The target was a DUF3617 domain-containing protein from Phreatobacter.

Target sequence: MRRLFILLLALSPTPVAFAQTTGDTLPTRRAGQWDIRMQMEGRDGGPEIVARVCTDAETERLLMAHAMGGMGLSCRRNEVRRVGADYRIETDCDLGGMRSQSTAVASGDFQTAYTMRIEGSVAMPGRPVQKTLMVQQARWVGAACTGGMVPGDMETAGQRFNVRNLPRMSN

Starting binder: DLDDVKALWIKAAFKEGDKTTLNLIDENGKKYKLEIEGDDYKLTDITNSKTYDISDFLKKVSVFYTSPYDFGPVIVID

A model of the two together, with the target as the first chain:
Amino acid sequence: MRRLFILLLALSPTPVAFAQTTGDTLPTRRAGQWDIRMQMEGRDGGPEIVARVCTDAETERLLMAHAMGGMGLSCRRNEVRRVGADYRIETDCDLGGMRSQSTAVASGDFQTAYTMRIEGSVAMPGRPVQKTLMVQQARWVGAACTGGMVPGDMETAGQRFNVRNLPRMSN
Amino acid sequence: DLDDVKALWIKAAFKEGDKTTLNLIDENGKKYKLEIEGDDYKLTDITNSKTYDISDFLKKVSVFYTSPYDFGPVIVID
């Protein structure tokens, strides 16, 4: 009677129980320091934006929750899908009347390096729709963060802030 | 004036009613506040306490949503 059990197991909900998840999340980046270079495509005179990030698993989780609309972003769409070895991110957000729509593809192992290619459009009140392309290249530097950074720190443009203690404007 | 500003990073965003306030930082670490109310755009240079009506300058502005890994979008003045 093991033949009947094999047929039942083959038809059982167990294979359905691991059916593909929807609404995937981006991978947690390897803990430590990441150096990130950001370039605007098609504008040789556009600035290269450089950031350094110190991460661990807890601050990555906080950052992802925050980036999903915490600070006044209203997103009607904020979706992550795994596509093969890559991640596709689609957003449709409003920031103070500036509507931003984007499609991004994140590629890499997220342990030594990753690349993010972000194609978007921005509509501001009284302006034509502006199409944009940004490419980010990120490299893991090491488990120990430099410059006195601690997990959750991001430094860009000579400014440092931490995801656990985001500054608020005081009057 | 603003012709020397090339990029402004959004450090924080607050919404109160129909007004959005963005705390911005340029590539030299200089701090700004952008207030958006309807189609009115006012940029304040916090260090010098100077406020500009930049509604016409927004023809030069690109806004990028950087990534879920980063602290929000960046405003590029091109």

All structures and effects on binding here were computed predictions, not measurements.

## Round 1: Positions 20, 22, 62 and 68

Here was the result for p.Thr20Asp + p.Leu22Pro + p.Ser62Met + p.Pro68Gly: predicted binding was worse. Originally, binder Ser62 hydrogen-bonded to target Gln130, and binder Thr20 and Pro68 met target Gly96 and Leu26. The variant could not be placed reliably. Proline may have disrupted its strand, but no change was isolated. The starting binder remained the working design.

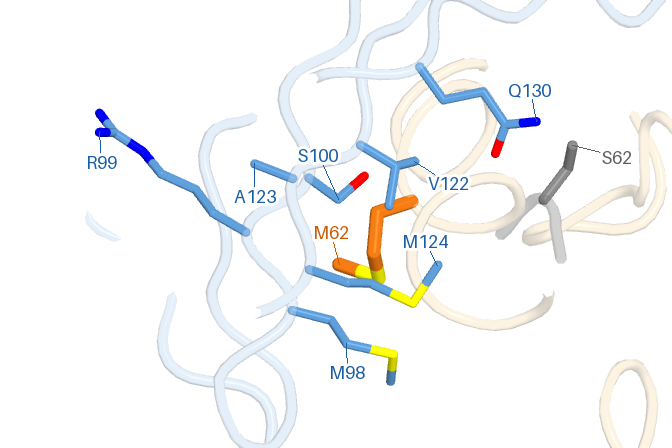
p.Ser62Met, overlaid on the earlier pose near target Val122 and Gln130, with the old side chain gray, the new orange and target residues blue. Dashes in these pictures mark polar contacts in a single prediction; only those that persist from model to model count as bonds in the text.

## Round 2: Position 64

The p.Phe64Leu variant brought no predicted gain or loss. The binder's phenylalanine had rested against target Met40, Thr132 and Met134, whereas leucine found no consistent partner. New contacts from binder Ile10 and Ala13 to target Leu95 may have compensated.

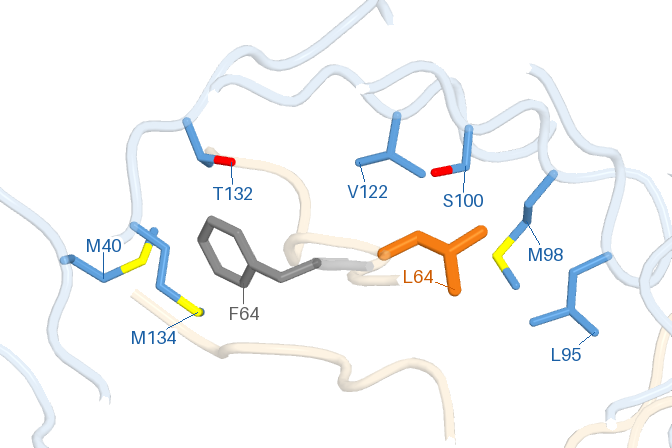
p.Phe64Leu with target Met40, Thr132 and Met134.

## Round 3: Position 41

When it came to p.Tyr41Trp, predicted binding stayed about where it was. The larger ring exchanged target Pro125 for Met98 and Met124, apparently trading one nonpolar contact surface for another.

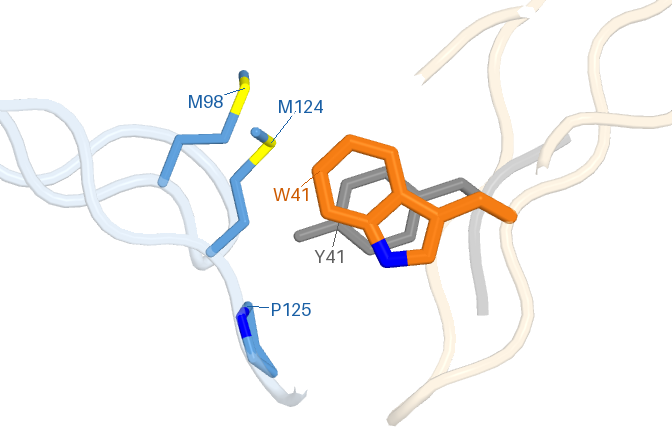
p.Tyr41Trp with target Met98, Met124 and Pro125.

## Round 4: Positions 14, 58, 66 and 71

For p.Phe14Ala + p.Leu58Trp + p.Thr66Gln + p.Phe71Trp, the prediction was roughly unchanged binding. Binder residue 71 moved from target Leu63, Met154 and Val163 to Met71, Phe161 and Leu166. Binder residue 66 lost its backbone hydrogen bond to target Gln136, while binder Trp58 gained one to target Gln130. Gains and losses may have cancelled.

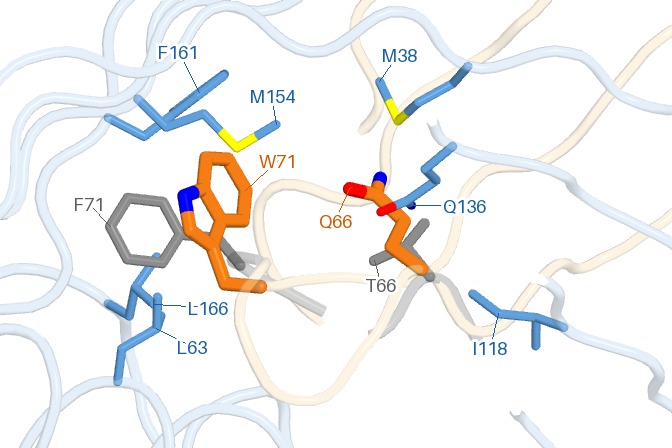
p.Phe71Trp and p.Thr66Gln with target Leu63, Gln136, Phe161 and Leu166.

## Round 5: Position 58

The p.Leu58Ala variant was predicted to bind about as well as the working design. Leucine, in the binder's helix, had leaned on target Arg127, which alanine only grazed. That side-chain contact evidently contributed little in this pose.

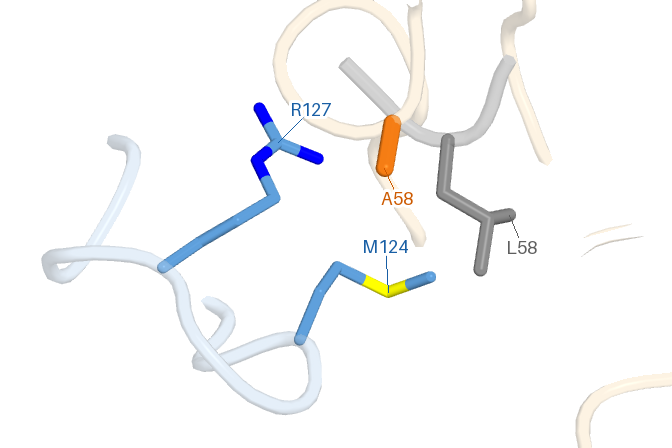
p.Leu58Ala with target Met124 and Arg127.

## Round 6: Position 14

With p.Phe14Lys, predicted binding held about level, although the pose shifted. Phenylalanine had only brushed target Met169, and lysine made no lasting contact, so there was probably little to lose. The starting binder was still the working design.

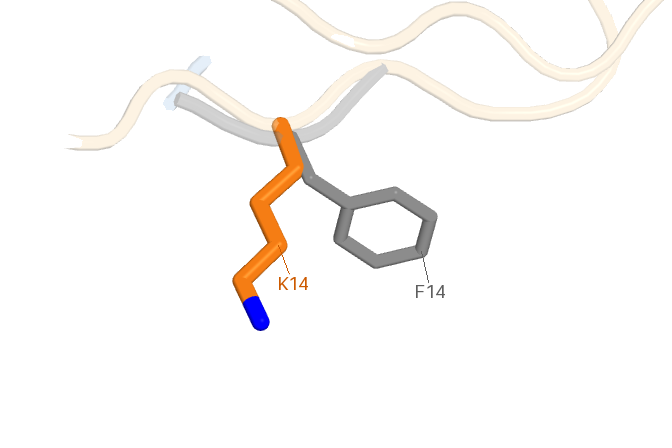
p.Phe14Lys, with the old binder overlaid on the new pose and no target residue close enough to draw.

## Round 7: Position 11

Here was the result for p.Lys11Ile: predicted binding was better. Lysine, in the binder's first strand, had lain against target Phe161; isoleucine kept that contact and added Met169. An uncharged, branched side chain plausibly suited these greasy neighbours. The pose also shifted, giving binder Glu16 a salt bridge to target Arg168 and binder Asn23 a hydrogen bond to the backbone of target Pro167. This became the working design.

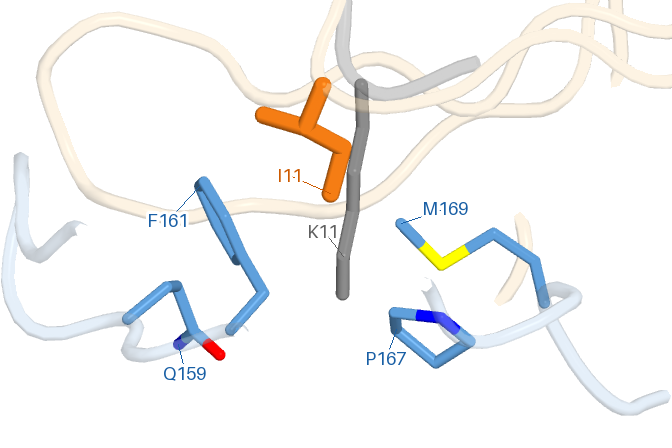
p.Lys11Ile with target Phe161, Pro167 and Met169.

## Round 8: Position 76

The p.Val76Phe variant offered no clear predicted gain or loss. The ring kept valine's contact with target Met40 and reached Met134, but binder Pro68 and Phe71 lost target Met68 and Thr156, perhaps offsetting this. The change was not retained in this round.

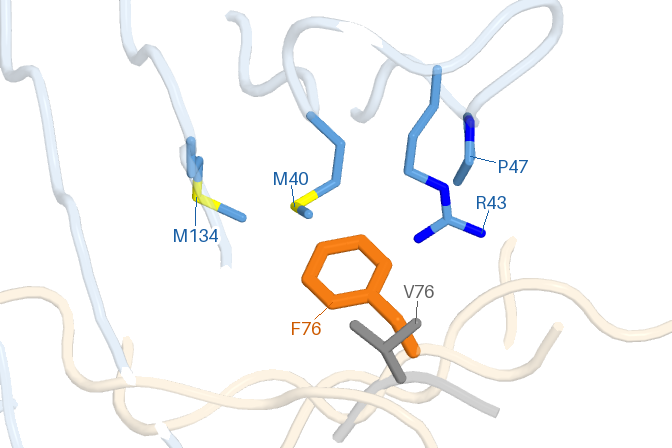
p.Val76Phe with target Met40 and Met134.

## Round 9: Positions 7, 65, 67 and 76

When it came to p.Ala7Tyr + p.Tyr65Ile + p.Ser67Asn + p.Val76Phe, predicted binding improved. Binder Tyr7 reached target Ile49, where alanine had made no regular contact, and binder Phe76 covered target Met40, Pro47, Ile49 and Met134. Binder Ile65 sat against target Ile118 and Met134, giving up tyrosine's hydrogen bond to the backbone of target Leu133. Binder residue 67 remained peripheral.

Broader hydrophobic coverage of the target's strands was a plausible explanation. Still, p.Val76Phe alone had been neutral and the others were never isolated, so credit belonged to the set. All were carried forward.

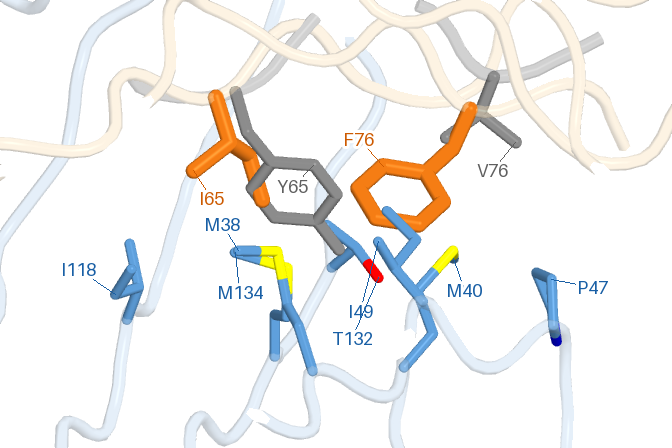
p.Tyr65Ile and p.Val76Phe with target Met40, Pro47, Ile49, Ile118 and Met134.

## Round 10: Position 59

For p.Lys59Arg, the prediction was weaker binding, and the change was discarded. Lysine had skimmed target Arg127, whereas the variant formed a backbone hydrogen bond to target Gln130. Meanwhile, binder Phe64 lost its backbone hydrogen bond to target Ser100, and binder Ile65 lost target Ile118. Preserving charge had not preserved the wider fit.

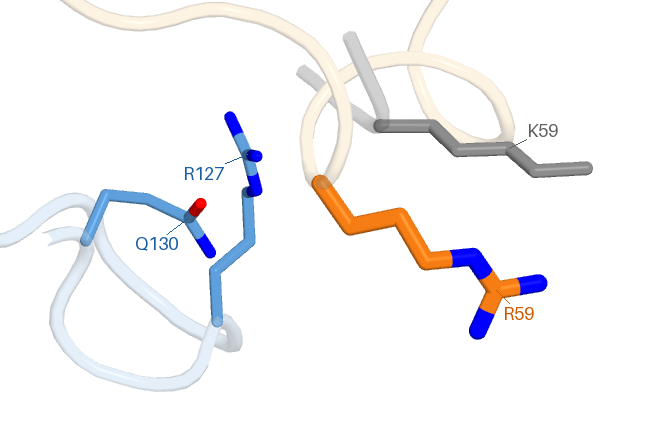
p.Lys59Arg with target Arg127 and Gln130.

## Round 11: Position 11

The p.Ile11Phe variant showed no real gain or loss in predicted binding, so isoleucine stayed. The ring kept target Phe161 but lost Met169. Together with round 7, this suggested that hydrophobic character mattered more here than exact shape.

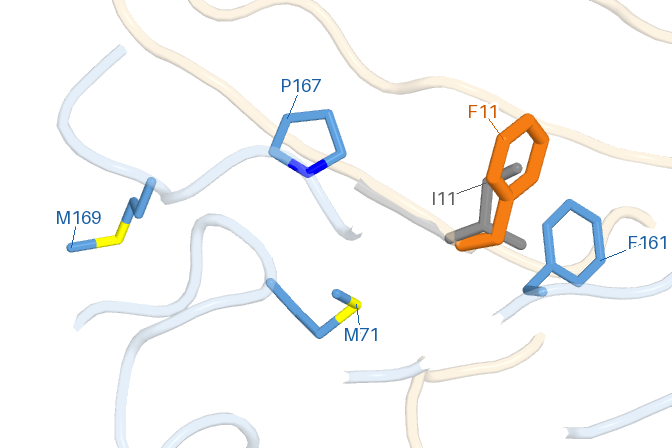
p.Ile11Phe with target Phe161 and Met169.

## Round 12: Positions 36, 46, 61 and 72

With p.Ile36Ser + p.Ile46Tyr + p.Val61Tyr + p.Gly72Leu, predicted binding got worse, and the set was dropped. Binder Leu72 gained target Met154 and Phe161, and the new tyrosines also found partners. However, binder residue 36 lost target Gly96, and the pose shifted, separating binder Ile10 and Ala13 from target Met71. No single change could be blamed.

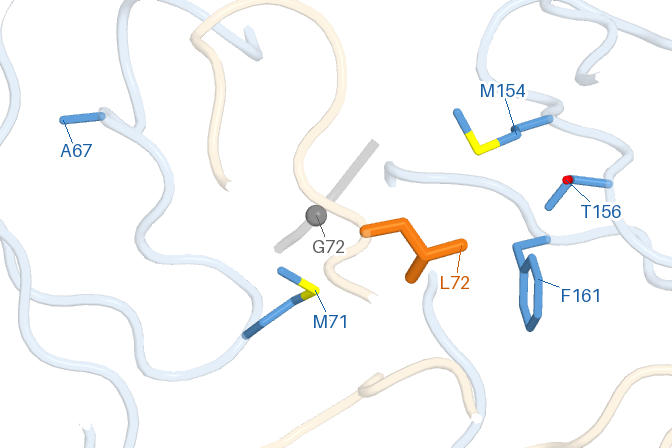
p.Gly72Leu with target Ala67, Met71, Met154 and Phe161.

## Round 13: Positions 13, 34, 59 and 61

Here was the result for p.Ala13Phe + p.Leu34Val + p.Lys59Met + p.Val61Met: predicted binding declined, so none was kept. Binder Phe13 extended beyond target Met71 to Gly72, Leu73 and Leu95. Yet binder residues 61, 64 and 76 lost their hold on target Met124, Met98 and Pro47, respectively, possibly outweighing that gain.

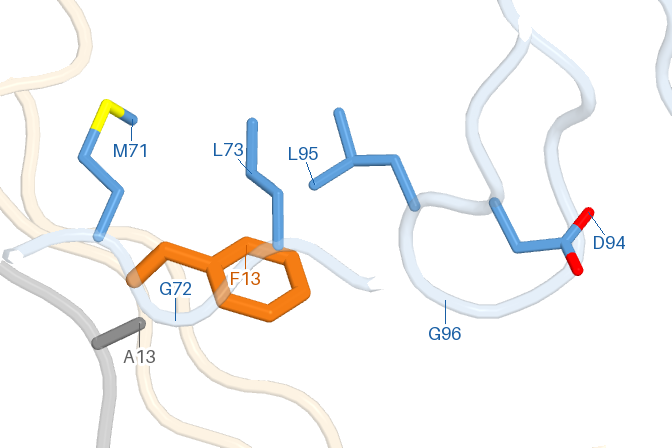
p.Ala13Phe with target Met71, Gly72, Leu73 and Leu95.

## Round 14: Position 65

The p.Ile65Asp variant was one to drop, with weaker predicted binding. Isoleucine had nestled against target Ile118 and Met134, while aspartate merely approached Ser100. A carboxylate is costly to strip of water, and this nonpolar patch probably offered nothing in return.

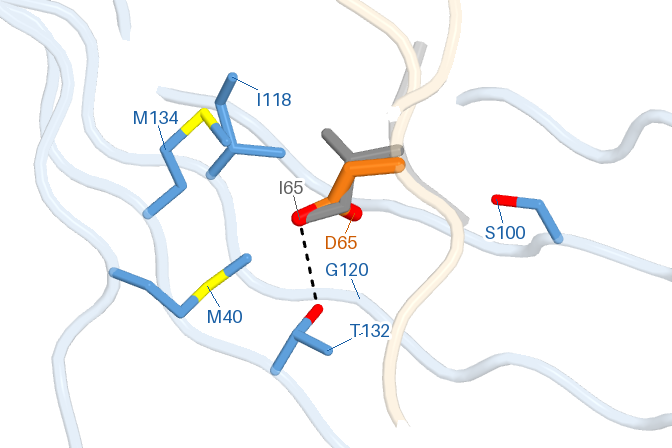
p.Ile65Asp with target Ser100, Ile118 and Met134.

## Round 15: Position 75

When it came to p.Ile75Phe, predicted binding fell, and isoleucine stayed. The ring engaged target Met98 more fully, but binder Phe64 moved from target Leu95 toward Met40, Thr132 and Met134, and binder Leu58 lost its backbone hydrogen bond to target Arg127. The extra bulk may have displaced a better arrangement.

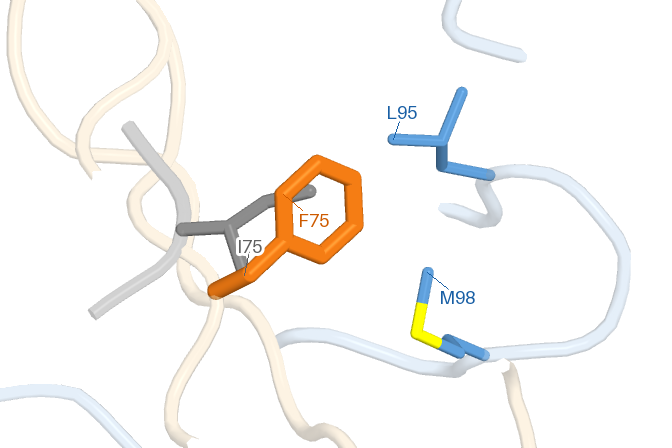
p.Ile75Phe with target Leu95 and Met98.

## Round 16: Position 63

For p.Val63Gly, the prediction was far better binding, and the change was kept. Valine, in a binder strand, had pressed against target Met40 and Thr132; glycine only grazed Val122 and Thr132. Elsewhere, binder Ile36 gained target Leu95, and binder Asn23 and Tyr41 formed hydrogen bonds to the backbones of target Met169 and Leu95, respectively. Removing the side chain may have let the binder settle more closely, although local contacts alone did not explain so large a gain.

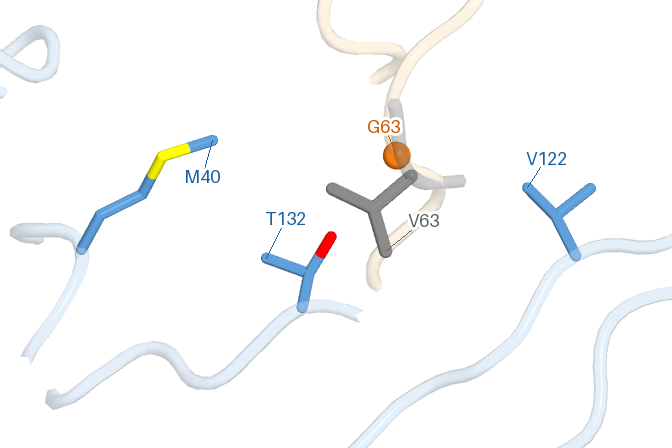
p.Val63Gly with target Met40, Val122 and Thr132.

## What the target wanted

The best design carried p.Ala7Tyr + p.Lys11Ile + p.Val63Gly + p.Tyr65Ile + p.Ser67Asn + p.Val76Phe. It had a confidently modelled interface and was predicted to bind far better than the starting binder.

Final binder: DLDDVKYLWIIAAFKEGDKTTLNLIDENGKKYKLEIEGDDYKLTDITNSKTYDISDFLKKVSGFITNPYDFGPVIFID

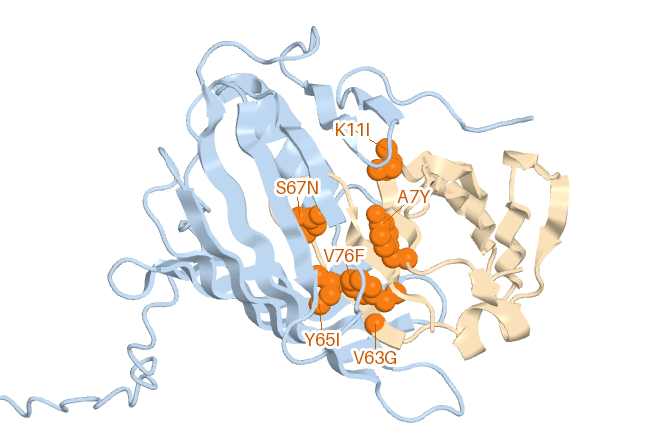
The final complex, with the target pale blue, the binder pale orange and changed side chains as orange spheres.

The predictions favored broad hydrophobic coverage of this methionine-rich target. Binder Tyr7, Trp9 and Phe76 surrounded target Ile49, and binder Phe64 met target Leu73, Leu95 and Met98. In a binder loop, Tyr69 lay against target Leu26, Phe110 and Tyr114, and Phe71 against target Leu63, Met154 and Phe161. Salt bridges joined binder Glu16 and Asp70 to target Arg168 and Arg29. Several of these binder residues were never varied, so their importance rested on the modelled structure alone.

The clearest predicted preferences in the binder were glycine at 63, a hydrophobic side chain at 11 beside target Phe161, and a nonpolar one at 65 beside target Ile118 and Met134. The predictions argued against aspartate at 65, arginine at 59, phenylalanine at 75, and added bulk that gained local contacts at the expense of the wider fit.